Tuning a nanobody against a VapC toxin

The target is a bacterial VapC family toxin from a type II toxin-antitoxin system.

Target sequence: MARYLLDTHTLLWHLEESAELPIMVRELLLQPTNQVFISVASWWEMAIKLSIGKLNTRAPLAQLMQLADQGYFKSLAIEPSHLLQLAQLPFPANGHRDPFDRLLIAQAQAENLTLLSRDAKFDAYSVQRLS

Starting nanobody, numbered sequentially along the chain: EVQLVESGGGLVQAGGSLRLSCAASGFSFRGRYMYWYRQAPGKEREWVAAILNPRSTAYADSVKGRFTISRDNSKNTVYLQMNSLKPEDTAVYYCNVPLRSEDGDSEDYWGQGTQVTVSS

Every structure and effect described here is a computed prediction, and none has been checked in the lab.

1. Q: What does Pro54Leu do in the binder's CDR2 loop? A: It gives a better predicted binder, which becomes the template. Leu54 only grazes target Glu17, but binder Leu52 now packs against that glutamate, and the backbones of binder Arg55 and Ser56 hydrogen-bond to it. Removing the rigid proline may let the loop settle there.

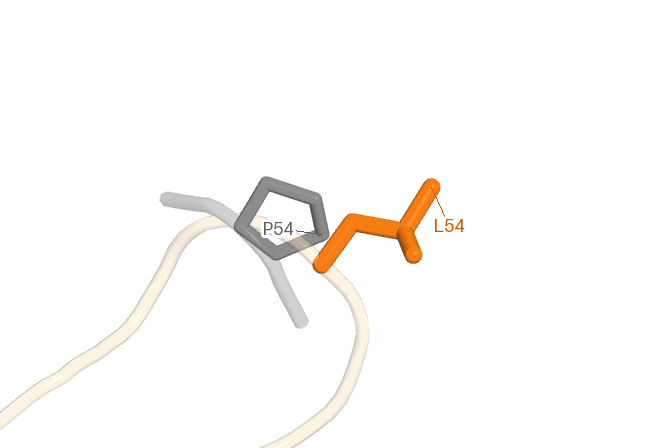
Pro54Leu, with the old binder laid onto the new pose, the old side chain gray and the new one orange; target residues, blue in close-ups, are too distant to appear. In every panel, a dashed line is a polar contact in that particular model; some don't hold up in repeat predictions, and the text doesn't count them.

2. Q: How does Asp108Trp fare in CDR3? A: It is predicted to be harmful, so the template stands. The aspartate hydrogen-bonds to target Tyr72, while tryptophan only packs against it, apparently a poor trade.

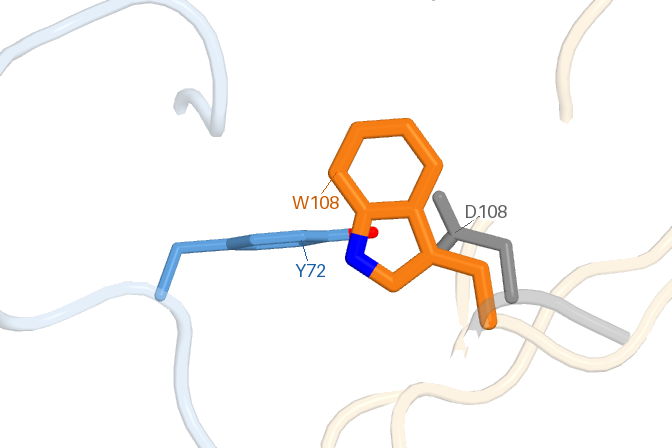
Asp108Trp beside target Tyr72.

3. Q: What about Ala58Phe in CDR2? A: The result is a much poorer predicted binder. Alanine sits against target Glu27 and Leu30, where a ring may be too bulky. The variant cannot be placed reliably on the target, so its contacts are unknown.

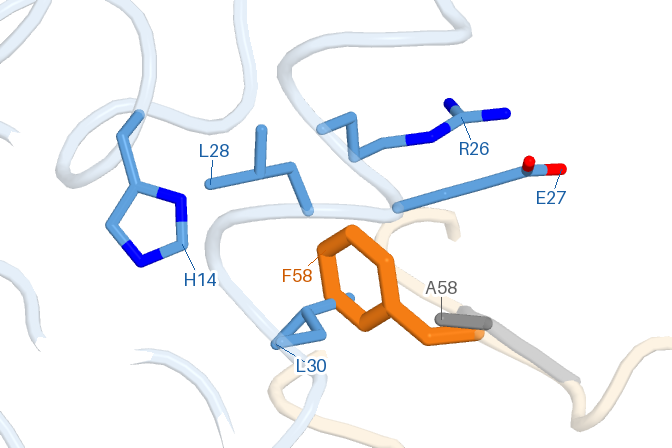
Ala58Phe laid onto the earlier pose, with target His14, Arg26, Glu27, Leu28 and Leu30.

4. Q: What comes of Arg32Thr + Ser56Ile + Ala58Asn, across CDR1 and CDR2? A: Together they are predicted to be very harmful. In the template, Arg32 touches target Gln70, Ser56 hydrogen-bonds to target Glu17, and Ala58 meets target Glu27 and Leu30. The variant has no dependable pose, and no single substitution can be blamed.

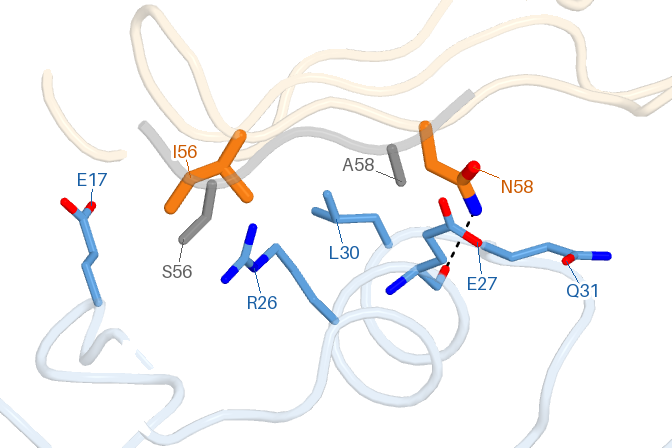
Ser56Ile + Ala58Asn near target Glu17, Arg26, Glu27 and Leu30.

5. Q: What happens with Tyr33Leu in CDR1? A: It makes a poorer predicted binder. Tyrosine hydrogen-bonds to target His14 and lies against target Leu30, Leu67, Gln70 and Gly71. Leucine makes only glancing contacts, probably because it lacks both the ring's reach and the hydroxyl.

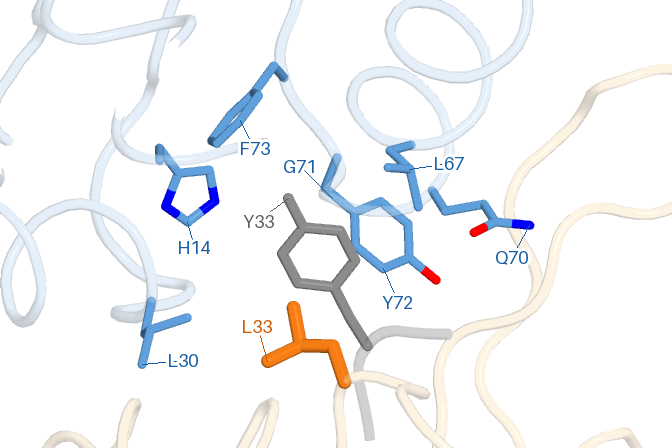
Tyr33Leu among target His14, Leu30, Leu67, Gln70 and Gly71.

6. Q: How does Gly31Trp + Arg55Leu + Pro98Tyr, one substitution in each CDR, turn out? A: It is predicted to be harmless but no real gain, and the template stays. Trp31, like the glycine, hardly meets the target. Leu55 keeps the backbone hydrogen bond to target Glu17 and packs against it, while Tyr98 reaches target Gln70 as well as Tyr72. Extra contact need not improve a design.

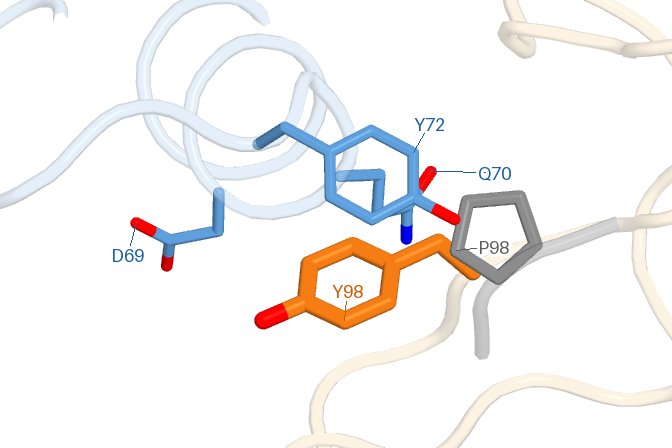
Pro98Tyr with target Asp69, Gln70 and Tyr72.

7. Q: And Arg55Asn + Ser56Asn + Pro98Asp? A: This is a much poorer predicted binder. The template holds target Glu17 through Arg55 and Ser56, and touches target Tyr72 through Pro98. Either patch could be disturbed, but the variant's placement is too uncertain to tell.

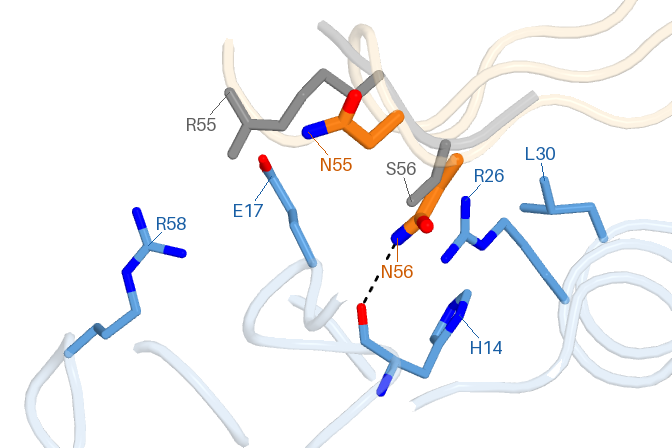
Arg55Asn + Ser56Asn near target Glu17, Arg26 and Arg58.

8. Q: What does Leu52Tyr do in CDR2? A: It is predicted to be very helpful and joins the template. Leucine touches target Glu17 and Leu67, whereas tyrosine lies against target His14, Leu15 and Glu17 and hydrogen-bonds to the Leu15 backbone. A broad ring with a polar tip seems well suited to this partly polar surface.

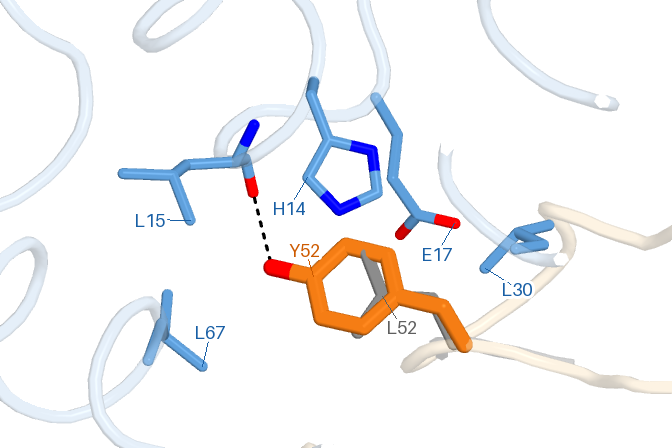
Leu52Tyr with target His14, Leu15, Glu17 and Leu67.

9. Q: What is the effect of Tyr52Leu + Asn53Phe + Arg100Lys? A: A much poorer predicted binder results. The CDR2 substitutions give up hydrogen bonds to target Leu15 and Glu17. In CDR3, Lys100 still touches target Asp69 but lacks arginine's salt bridge. This round cannot separate those losses.

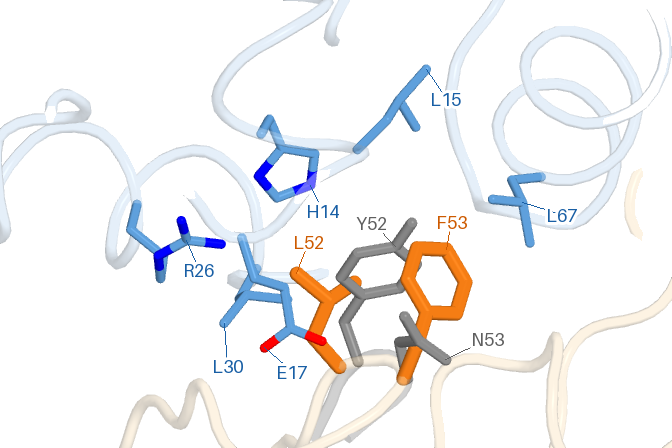
Tyr52Leu + Asn53Phe with target His14, Leu15, Glu17, Leu30 and Leu67.

10. Q: How does Thr57Ile fare in CDR2? A: It is predicted to be very harmful. The threonine's backbone hydrogen-bonds to target Arg26, while isoleucine merely brushes target Glu27 and Leu30. Binder Leu54 and Arg55 also lose contacts with target Glu17, suggesting that the loop shifts.

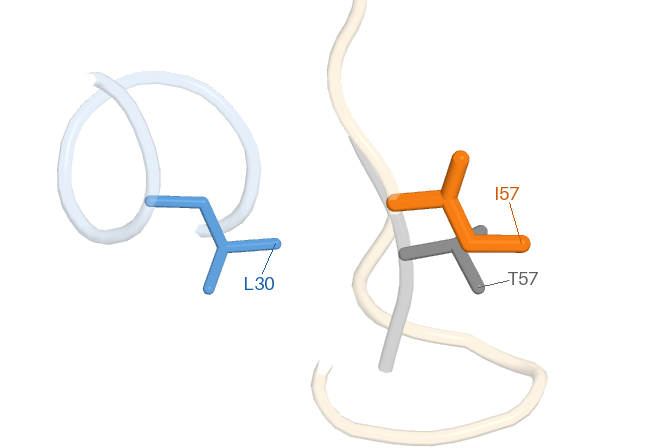
Thr57Ile beside target Leu30.

11. Q: What about Arg100Met in CDR3? A: The variant is a much poorer predicted binder. Arginine forms a salt bridge with target Asp69 and hydrogen-bonds to the backbones of target Asp69 and Phe73. Methionine keeps only the packing against Asp69, so a positive charge probably matters beside this acidic residue.

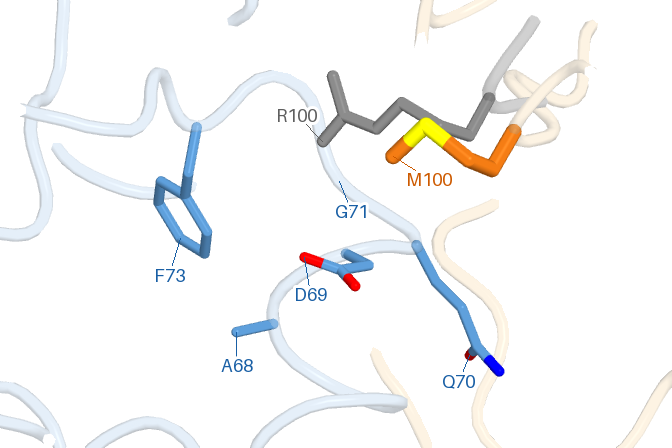
Arg100Met with target Asp69, Gln70 and Phe73.

12. Q: What follows from Tyr52Thr + Asn53Arg + Leu54Ser? A: The set is predicted to be very harmful. Thr52 touches target Leu30 instead of covering target His14, Leu15 and Glu17. Arg53 hydrogen-bonds to the backbone of target Leu15, and Ser54 to target Glu17, but binder Arg55 loses its hydrogen bonds to that glutamate. The new polar contacts apparently do not compensate.

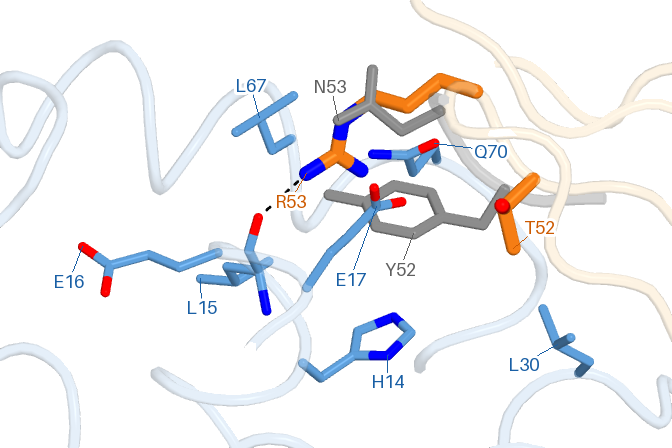
Tyr52Thr + Asn53Arg among target His14, Leu15, Glu17, Leu30 and Leu67.

13. Q: What does Tyr52Thr do alone? A: It too gives a much poorer predicted binder. Threonine hydrogen-bonds to target Glu17 but loses tyrosine's contacts with target His14 and Leu15, and binder Asn53 lets go of the glutamate. This substitution suffices for a large setback, likely because threonine is too short to replace the ring.

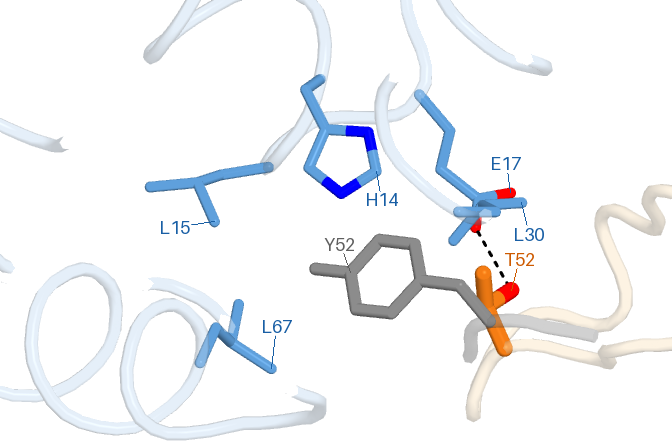
Tyr52Thr with target His14, Leu15, Glu17 and Leu30.

14. Q: How does Asn53Gly + Arg100Lys + Ser106Thr turn out? A: It is a better predicted binder, and all three substitutions enter the template. Gly53 gives up a hydrogen bond to target Glu17. Lys100 stays positive and against target Asp69, but without the salt bridge or hydrogen bonds. Thr106, in CDR3, still touches target Tyr72 but drops a hydrogen bond to the backbone of target Gly71. The contacts do not explain the gain.

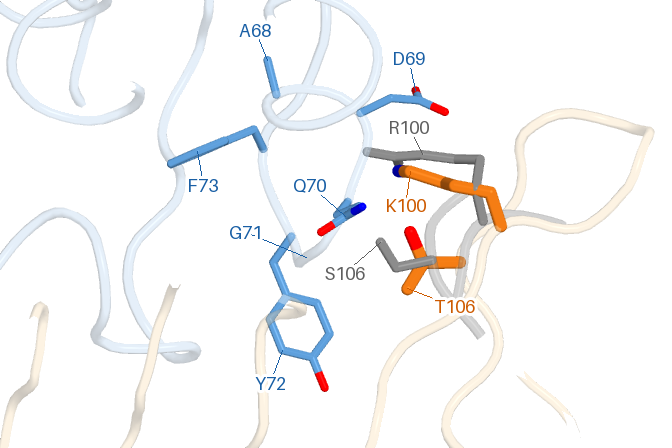
Arg100Lys + Ser106Thr with target Asp69, Gly71, Tyr72 and Phe73.

15. Q: What happens with Arg55Gly? A: It is predicted to be harmful. Glycine keeps the backbone hydrogen bond to target Glu17 and removes a like charge near target Arg58, but no longer packs against the glutamate. Lost packing or a floppier loop may outweigh the reduced repulsion.

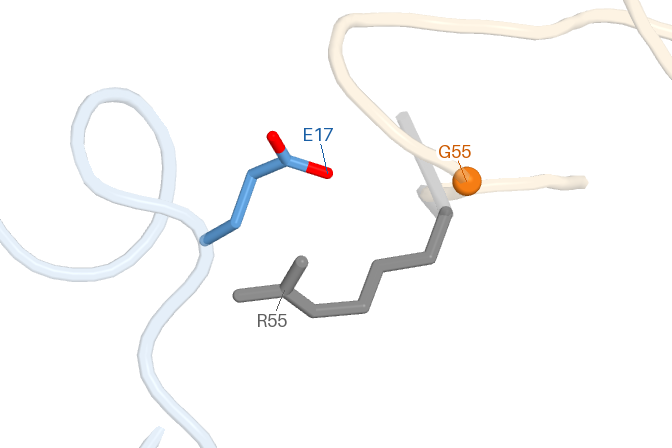
Arg55Gly beside target Glu17.

16. Q: What comes of Tyr33Gln + Leu54Arg + Lys100Tyr? A: They make a much poorer predicted binder. Gln33 keeps contact with target Leu30 but loses target His14, Gln70, Gly71 and Phe73. Arg54 retains the backbone hydrogen bond to target Glu17, and Tyr100 meets target Asp69 without a charge. Earlier rounds cast suspicion on binder positions 33 and 100, though neither is isolated here.

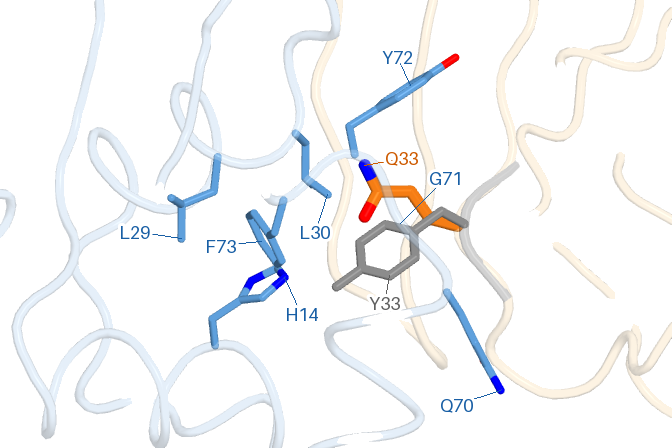
Tyr33Gln among target His14, Leu30, Gln70, Gly71 and Phe73.

17. Q: What does Ala58Tyr do? A: It is predicted to be very harmful. Tyrosine keeps alanine's contacts with target Glu27 and Leu30 and adds a hydrogen bond to target Gln31. However, binder Trp47, Ala50 and Arg55 lose their packing against target Gln31, Leu30 and Glu17, respectively. The ring may wedge the surfaces apart.

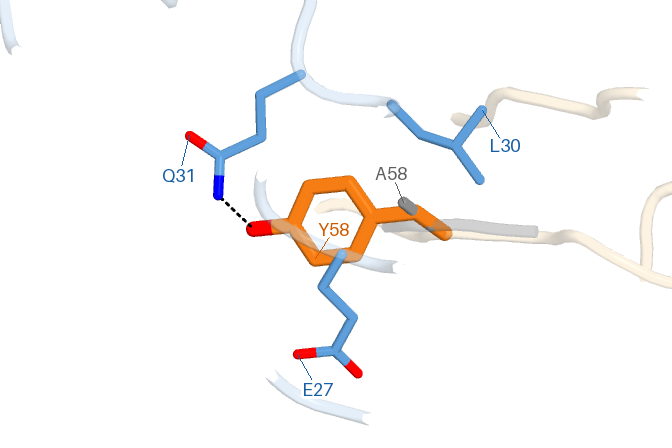
Ala58Tyr with target Glu27, Leu30 and Gln31.

The best design is the template from round 14, carrying Leu52Tyr + Asn53Gly + Pro54Leu + Arg100Lys + Ser106Thr. It is a much better predicted binder than the start, with a confidently modelled interface.

Final sequence: EVQLVESGGGLVQAGGSLRLSCAASGFSFRGRYMYWYRQAPGKEREWVAAIYGLRSTAYADSVKGRFTISRDNSKNTVYLQMNSLKPEDTAVYYCNVPLKSEDGDTEDYWGQGTQVTVSS

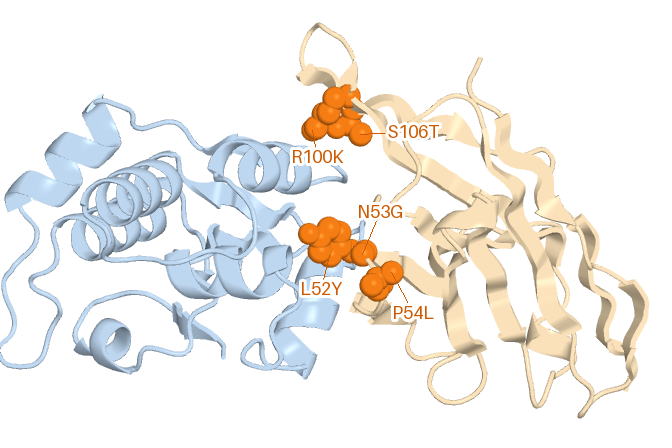
The final complex, with the target pale blue, the binder pale orange and side chains that differ from the start as orange spheres.

For this target, the predictions favor tyrosines at binder positions 33 and 52, each combining broad packing with a hydrogen bond around target His14 and Leu15. They also favor a CDR2 backbone that holds target Glu17 through binder positions 54 to 56, with leucine over proline at 54, arginine over glycine at 55, and threonine over isoleucine at neighboring 57. Binder position 58 does best as a small alanine against target Glu27 and Leu30.

In CDR3, they favor a positive side chain at 100 beside target Asp69, and an aspartate at 108 that hydrogen-bonds to target Tyr72. Gly53, Lys100 and Thr106 in the binder are supported only as a set. Binder Tyr35, Trp47, Ala50, Lys64 and Asn96 also line the interface, but no round varies them. The changes to avoid, by these predictions, are smaller side chains at binder positions 33 or 52, bulky rings at 58 or 108, and an uncharged residue at 100.